# Editing a nanobody against a KTSC domain-containing protein

The target is a KTSC domain-containing protein from Katanobacteria.

Target sequence: MIEMKGPPLSVTTVERLARYVWSVDKRALVTLQDDGRVTISEIQKPKEVYDALQSLVRSKYRLGGRKWSKFDVQVVGQTK

Starting nanobody, numbered sequentially along the chain: EVQLVESGGGLVQAGGSLRLSCVASGISIYGHSNAWYRQPPGNERDWVATIIFFAISYADSVKGRFTVSRDNAKNTLYLQMNSLEPEDTATYYCWDPDKKIWGQGTLVTVSS

Co-folded model of the target and the binder:
């Protein structure tokens, strides 16, 4: 499972993030948690998803209008 | 207690349509990913679609024929199936990844 930590994202921003993740792993599940974290689970291609998210956060692109760091994307626990 | 209950399955002729429902209780499905899966007779469970809010990802085999939607007031996930083919015959399940819960399934049979 992968977590993206930060201030709560808007519905539209979460949808954009989901479409980006699905471009590399179309069956991954993206969830907005009650505490504002976004989690990605049921990942079939964990390296590709992680690398894509790291590329996003290292770019000058501002997902949700803010700058992200490589530490805002964390692998959490073992799957299963 | 958390439960998912599918309904709306049945016998339909090829080219027909059905709408499946998945009613969730004990959890709110808003903001969570949910998924539809199906298990053809004698085969493994196959992924059909995933939804978060209004963003949806479909399996290639159903894209353009199936539509997922959600009614937050009823805590219900829907699967609208159009242009049904005999290959769509399966037991259909909804899945919640946070609780790791399957519904009991609803059988769809598509005849020629």

Structures and outcomes here are all computed, so each verdict reflects a predicted interface and not a laboratory measurement.

## Step 1: p.Ser57Asn and p.Trp95Tyr

The nanobody takes p.Ser57Asn in CDR2 and p.Trp95Tyr in CDR3. Neither old residue has contacts to describe, since the starting design cannot be placed reliably on the target. The result is a better predicted binder, and both edits stay. Asn57 lies against target Trp22 and hydrogen-bonds to the backbone of target Lys26, while Tyr95 meets target Leu29 and Glu42, hydrogen-bonding to the latter. Either edit could be helping to anchor the complex.

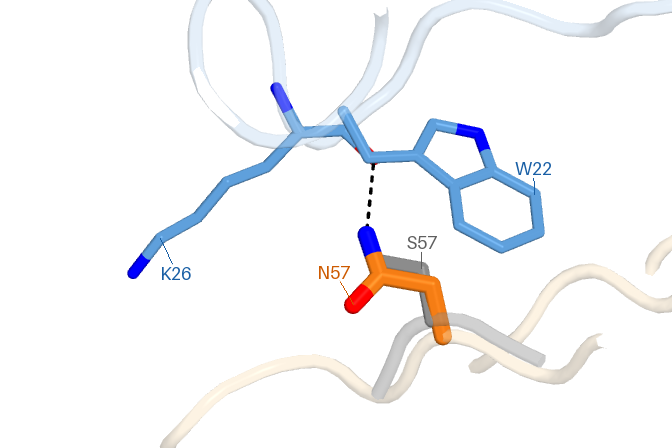
The p.Ser57Asn edit, with the old side chain gray, the new one orange, and target Trp22 and Lys26 blue. Here and below, any dashes link polar atoms that lie close in one sampled model; the text follows the consensus of the predictions, so the two can differ.

## Step 2: p.His32Trp and p.Phe53Tyr

In CDR1, p.His32Trp enlarges a residue that grazes target Thr31 and Asp34. In CDR2, p.Phe53Tyr adds a hydroxyl to a ring resting on target Val11, Val14, Glu15 and Leu32. This is a far poorer predicted binder than the best design so far. No dependable pose emerges, so contacts cannot tell us which edit is responsible.

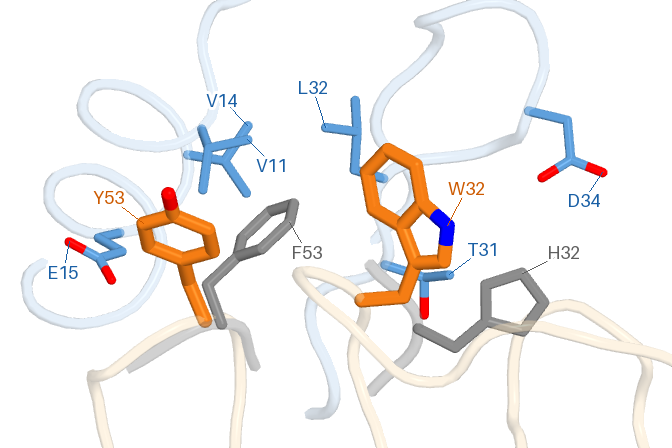
The p.His32Trp and p.Phe53Tyr edits, with target Val11, Val14, Glu15, Thr31, Leu32 and Asp34.

## Step 3: p.Phe53Tyr and p.Ala55Arg

Here p.Phe53Tyr, on the same largely nonpolar patch, comes with p.Ala55Arg, which replaces a methyl group tucked against target Glu15 and Trp22. The pair makes a much poorer predicted binder, with no trustworthy placement. Arginine might pair with glutamate in principle, but it may be too long for this space; the tyrosine could also contribute.

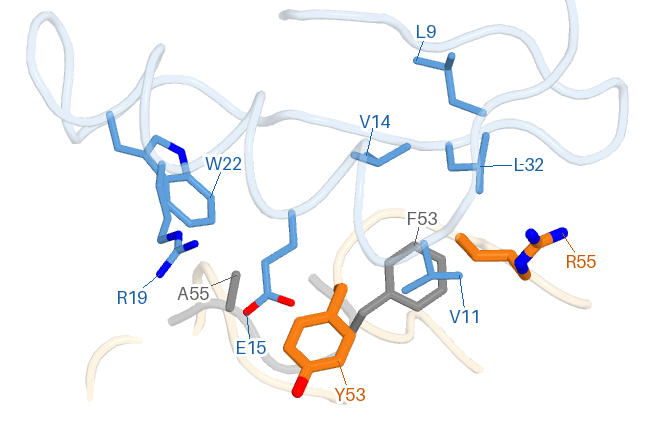
The p.Phe53Tyr and p.Ala55Arg edits, with target Val11, Val14, Glu15, Arg19 and Trp22.

## Step 4: p.Ile52Ala

The single edit p.Ile52Ala trims a CDR2 side chain that touches target Val14, Trp22 and Thr31. The variant is a poorer predicted binder, and its pose becomes uncertain. Alanine probably cannot span the hydrophobic surface that isoleucine covers.

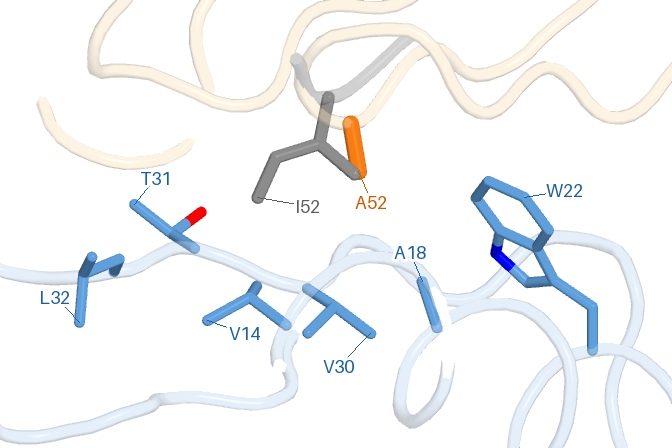
The p.Ile52Ala edit, with target Val14, Ala18, Trp22 and Thr31.

## Step 5: p.Ser33Thr and p.Asp98Asn

This step combines p.Ser33Thr in CDR1 with p.Asp98Asn in CDR3. Ser33 lies along target strand residues Leu29, Val30 and Thr31, hydrogen-bonding to the Val30 backbone, and Asp98 hydrogen-bonds to target Gln33. Together the edits give a far better predicted binder, which becomes the best design so far.

Thr33 keeps the backbone bond and adds a hydrogen bond to target Thr31, against which Asn98 now rests. Binder Tyr95 lets go of target Glu42. The branched threonine may hold its hydroxyl more firmly toward the strand, and removing the charge at 98 may help, but the effects cannot be separated.

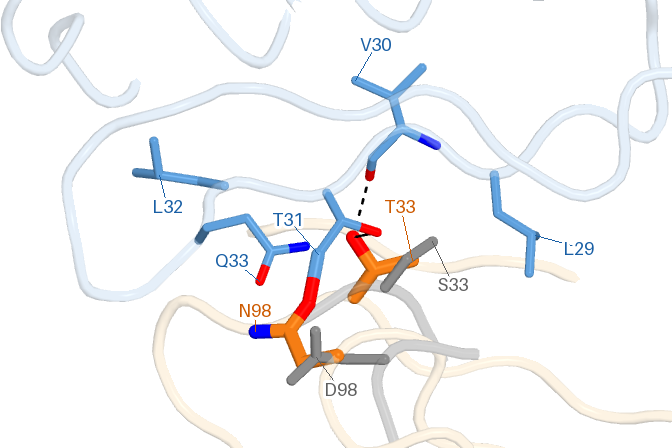
The p.Ser33Thr and p.Asp98Asn edits, with target Leu29 through Gln33.

## Step 6: p.Phe53Tyr and p.Ala55His

Next, p.Phe53Tyr is paired with p.Ala55His. Phe53 covers target Val11, Val14, Glu15 and Leu32, and Ala55 abuts target Glu15 and Trp22. A far poorer predicted binder results. Tyr53 loses target Leu32, and His55 trades target Glu15 for Arg19. Binder Thr33 gives up its hydrogen bond to target Thr31, and gains such as a salt bridge from binder Lys99 to target Asp34 do not compensate. Bulk at 55 may be shifting the whole nanobody.

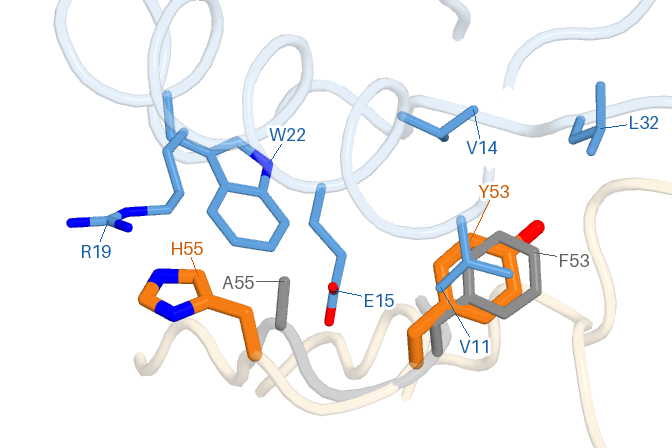
The p.Phe53Tyr and p.Ala55His edits, with target Glu15, Arg19, Trp22 and Leu32.

## Step 7: p.Phe53Tyr and p.Phe54Asn

Now p.Phe53Tyr accompanies p.Phe54Asn, at a neighbor that hydrogen-bonds to target Glu15 through its backbone. Predicted binding is about the same, and neither edit is kept. Tyr53 again loses target Leu32, while Asn54 preserves the backbone bond. Since tyrosine is tolerated here, suspicion for the earlier losses shifts toward its partners at binder positions 32 and 55.

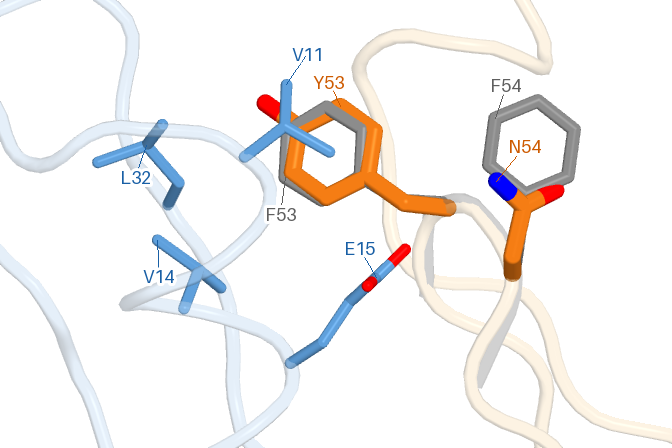
The p.Phe53Tyr and p.Phe54Asn edits, with target Val11, Val14, Glu15 and Leu32.

## Step 8: p.Thr50Ile and p.Ala59Met

Both p.Thr50Ile and p.Ala59Met add hydrophobic bulk to CDR2. Thr50 sits against target Trp22 and Leu29, whereas Ala59 only brushes target Lys26. The design is a poorer predicted binder. Ile50 additionally reaches target Arg27, and Met59 finds no lasting partner. Position 50 may prefer something small and polar, though the methionine could carry its own cost.

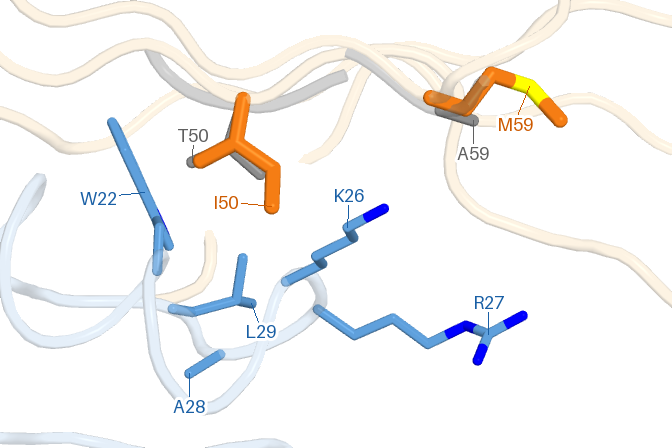
The p.Thr50Ile and p.Ala59Met edits, with target Trp22, Lys26, Arg27 and Leu29.

## Step 9: p.Phe53Leu and p.Phe54Gly

With p.Phe53Leu and p.Phe54Gly, the loop sheds the ring covering target Val11, Val14, Glu15 and Leu32, and the ring of the residue whose backbone holds Glu15. This is a comparable predicted binder, so the best design so far stands. Leu53 retains the helix contacts without target Leu32, binder Ile52 loses target Val14, and Gly54 still makes the backbone bond. Aromaticity seems dispensable at both positions.

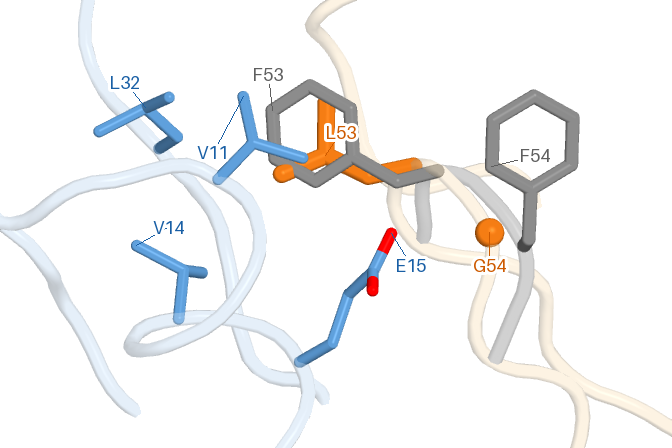
The p.Phe53Leu and p.Phe54Gly edits, with target Val11, Val14, Glu15 and Leu32.

## Step 10: p.Phe53Met and p.Asn57Arg

The edit p.Phe53Met offers that same patch a flexible chain, while p.Asn57Arg replaces the amide that meets target Trp22 and the Lys26 backbone. What comes out is a much poorer predicted binder without a settled pose. Because position 53 has accepted other side chains, losing the short hydrogen-bonding asparagine is the likelier cause, though it is not tested alone.

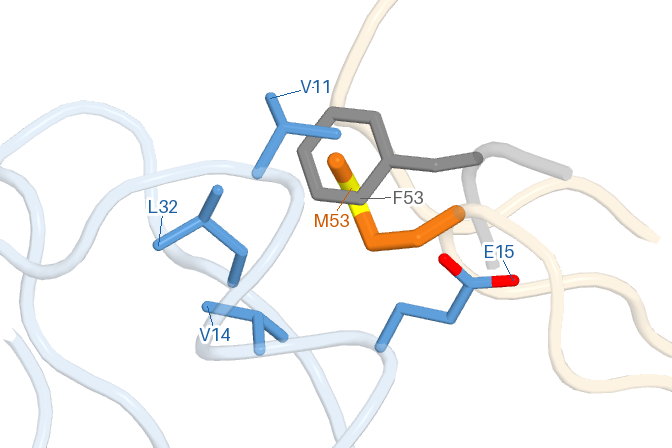
The p.Phe53Met edit, with target Val11, Val14, Glu15 and Leu32.

## Step 11: p.Ala55Lys and p.Asn98His

Here p.Ala55Lys lengthens the residue beside target Glu15 and Trp22, and p.Asn98His alters the one resting on target Thr31. The variant is a far poorer predicted binder and cannot be positioned with confidence. Arginine, histidine and lysine at 55 have all accompanied large losses, which suggests crowding, or perhaps repulsion from target Arg19. Each, however, comes with another edit.

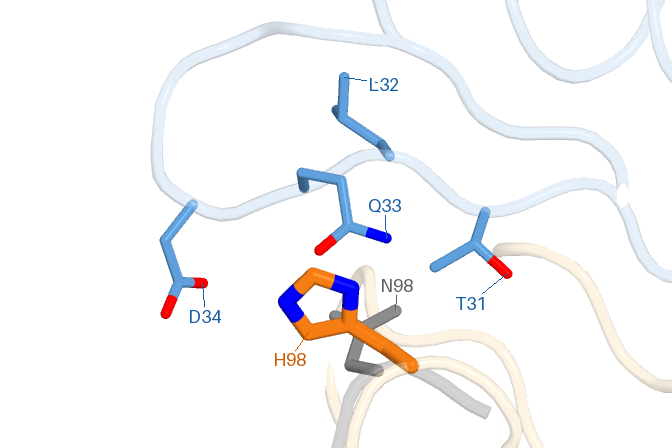
The p.Asn98His edit, overlaid on the earlier design's pose, with target Thr31 through Asp34.

## Step 12: p.Phe54Tyr and p.Ile56Trp

This step makes p.Phe54Tyr, where the backbone bonds to target Glu15, and p.Ile56Trp, at a CDR2 residue that skims target Trp22. It yields a poorer predicted binder. The backbone bond persists, and Trp56 is scarcely more engaged than isoleucine. Binder Tyr95 regains its hydrogen bond to target Glu42, but binder Thr33 loses its packing against target Thr31, hinting at a less favorable seating on the strand.

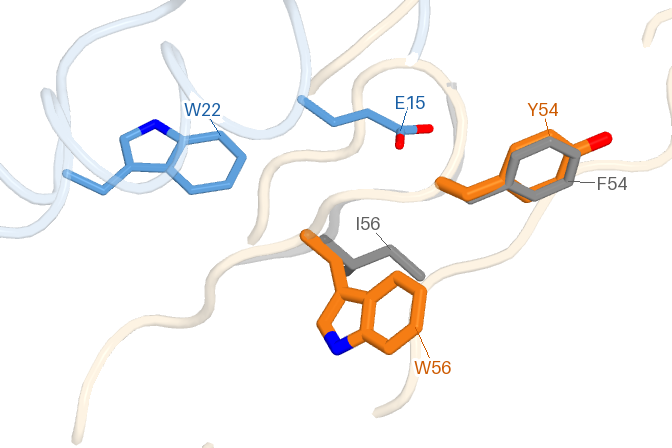
The p.Phe54Tyr and p.Ile56Trp edits, with target Glu15 and Trp22.

## Step 13: p.Phe54Tyr and p.Tyr58Phe

The same p.Phe54Tyr, beside target Glu15, is joined by p.Tyr58Phe, at a CDR2 residue in glancing contact with target Lys26. Again the design is a poorer predicted binder. Tyr54 keeps its backbone bond, and the Phe58 backbone even gains a hydrogen bond to target Lys26, so the contacts do not explain the loss.

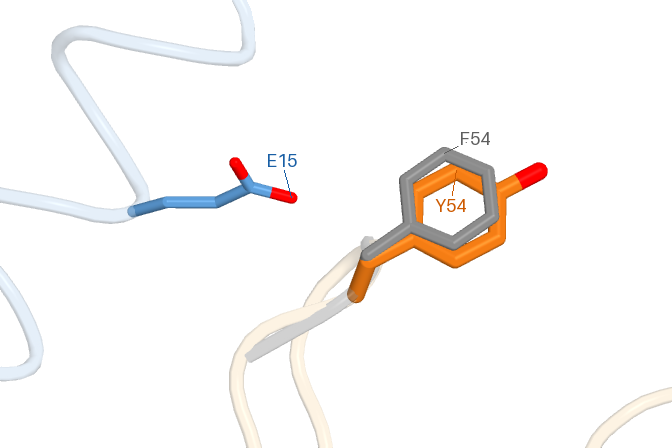
The p.Phe54Tyr edit, with target Glu15.

## Step 14: p.Pro97Asp

In CDR3, p.Pro97Asp replaces a proline leaning on target Leu29. This gives a better predicted binder, and the edit is carried forward. Asp97 keeps that contact and hydrogen-bonds to target Thr31 and Ser41. Nearby, binder Asn98 gains a hydrogen bond to the backbone of target Leu32, and binder Thr33 settles against target Val30. The gain belongs to this edit alone, probably because a carboxylate readily accepts hydrogen bonds from the strands' hydroxyls; a freer loop backbone may also help.

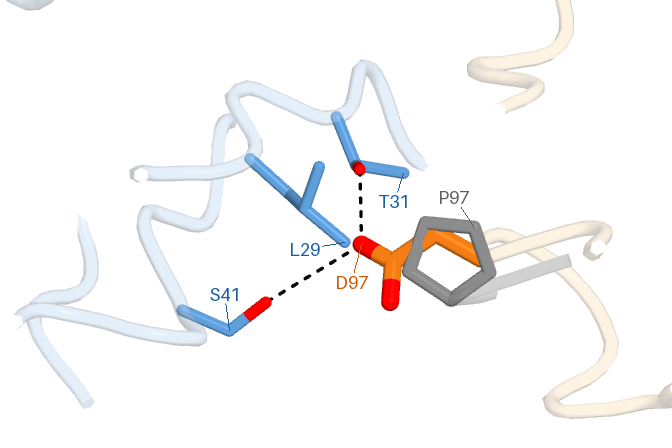
The p.Pro97Asp edit, with target Leu29, Thr31 and Ser41.

## Step 15: p.Thr50Phe and p.Ile52Asn

The edit p.Thr50Phe enlarges the residue touching target Trp22 and Leu29, and p.Ile52Asn makes the one on target Val14 and Trp22 polar. The combination is a far poorer predicted binder. Phe50 extends to target Arg27, but Asn52 only grazes target Trp22 and Val30. Target Glu15 loses its contact with binder Phe53 and its bond to the Phe54 backbone, although Phe54 now lies against the helix. Both crowding at 50 and lost hydrophobic packing at 52 would fit the earlier steps.

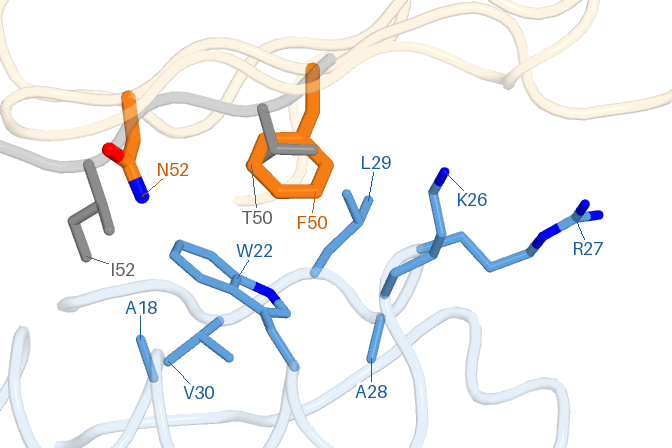
The p.Thr50Phe and p.Ile52Asn edits, with target Trp22, Arg27, Leu29 and Val30.

## Step 16: p.Ile52Leu and p.Tyr95Trp

Here p.Ile52Leu reshapes the side chain on target Val14 and Trp22, and p.Tyr95Trp restores the starting residue where tyrosine contacts target Leu29. Predicted binding is essentially unchanged, and the edits are set aside. Leu52 meets target Val14 and Val30, binder Phe53 loses target Val14, and Trp95 hardly reaches Leu29. A similarly sized hydrophobe apparently serves at 52, and tyrosine at 95 seems inessential in this setting.

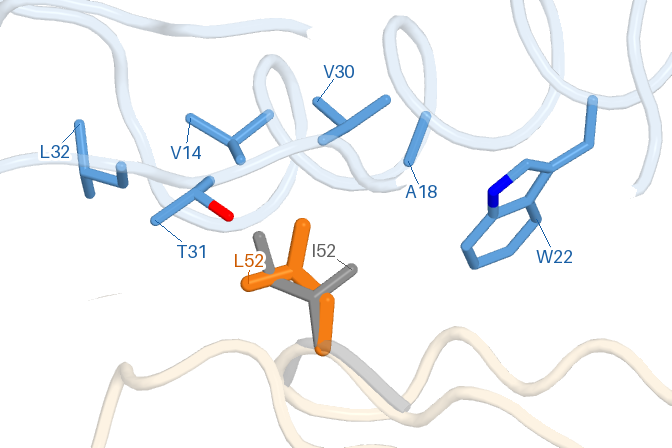
The p.Ile52Leu edit, with target Val14, Trp22 and Val30.

## Step 17: p.Phe54Gly

On its own, p.Phe54Gly strips the side chain from the residue whose backbone bonds to target Glu15. The variant is a roughly equivalent predicted binder and is not adopted. Gly54 makes the same bond, supporting the idea that this position contributes mainly through its backbone.

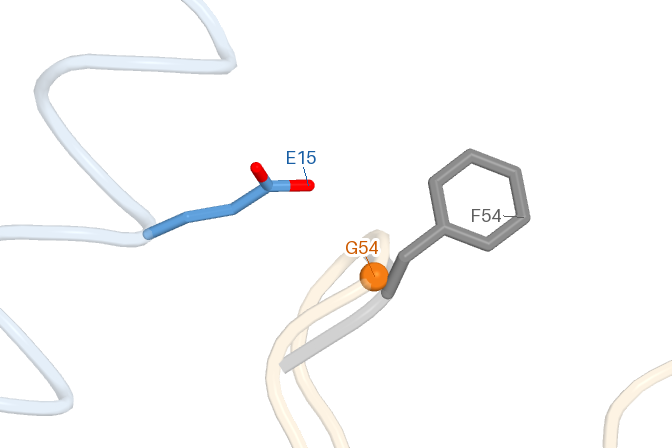
The p.Phe54Gly edit, with target Glu15.

## Step 18: p.Ile52Leu and p.Phe53Leu

The edits p.Ile52Leu and p.Phe53Leu change neighbors that together cover target Val11, Val14, Glu15, Trp22 and Leu32. As a predicted binder this is about level with the best design so far, which stays. The leucines hold the helix around target Val11, Val14 and Glu15 but release Trp22 and Leu32. New contacts may compensate, including a backbone hydrogen bond from binder Ala55 to target Glu15 and a salt bridge from binder Lys99 to target Asp34.

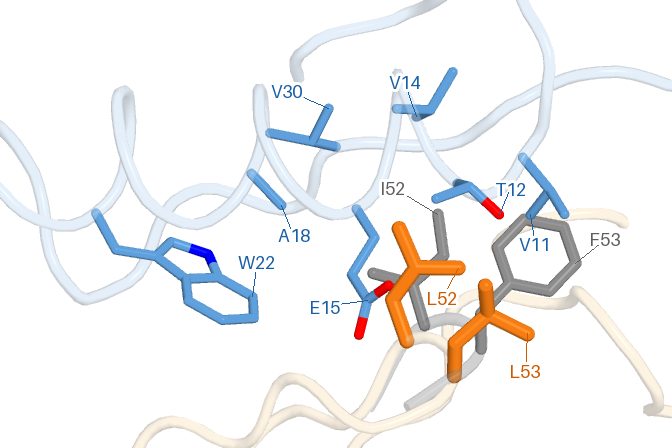
The p.Ile52Leu and p.Phe53Leu edits, with target Val11, Val14, Glu15 and Trp22.

## What this target wants from a binder

The best design overall comes from step 14. It carries p.Ser33Thr, p.Ser57Asn, p.Trp95Tyr, p.Pro97Asp and p.Asp98Asn, and is a far better predicted binder than the start, with a confidently modelled interface.

Final sequence: EVQLVESGGGLVQAGGSLRLSCVASGISIYGHTNAWYRQPPGNERDWVATIIFFAINYADSVKGRFTVSRDNAKNTLYLQMNSLEPEDTATYYCYDDNKKIWGQGTLVTVSS

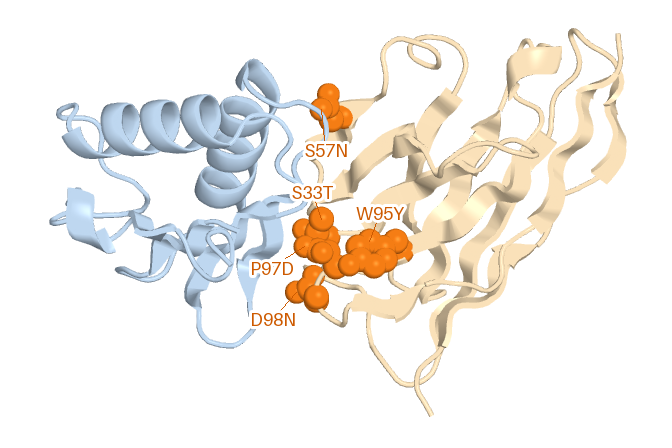
The final complex, with the target pale blue, the binder pale orange and side chains that differ from the start as orange spheres.

Along the target's strands, the predictions favor short polar side chains. Binder Thr33, Asp97 and Asn98 between them hydrogen-bond to target Thr31 and Ser41 and the backbone of Val30 and Leu32, although only the benefit of Asp97 is isolated. Binder Tyr95 adds packing against target Leu29 but appears replaceable.

Against the helix, they favor substantial hydrophobic residues at binder positions 52 and 53, with leucine an acceptable substitute, and a backbone hydrogen bond from position 54 to target Glu15. Around target Trp22 they favor the binder's compact Thr50, Ala55 and Asn57. The unedited framework completes the site: Asp46 and Asp60 form salt bridges with target Arg27 and Lys26, respectively, and binder Trp47 rests against both basic residues.

The predictions disfavor shrinking binder position 52. On the weaker evidence of paired edits, they also disfavor a polar residue there, tyrosine at 54, and bulkier or positively charged replacements at 32, 50, 55 and 57. Extra contacts alone do not make a better predicted binder, particularly when the existing hold on the helix or strands is disturbed.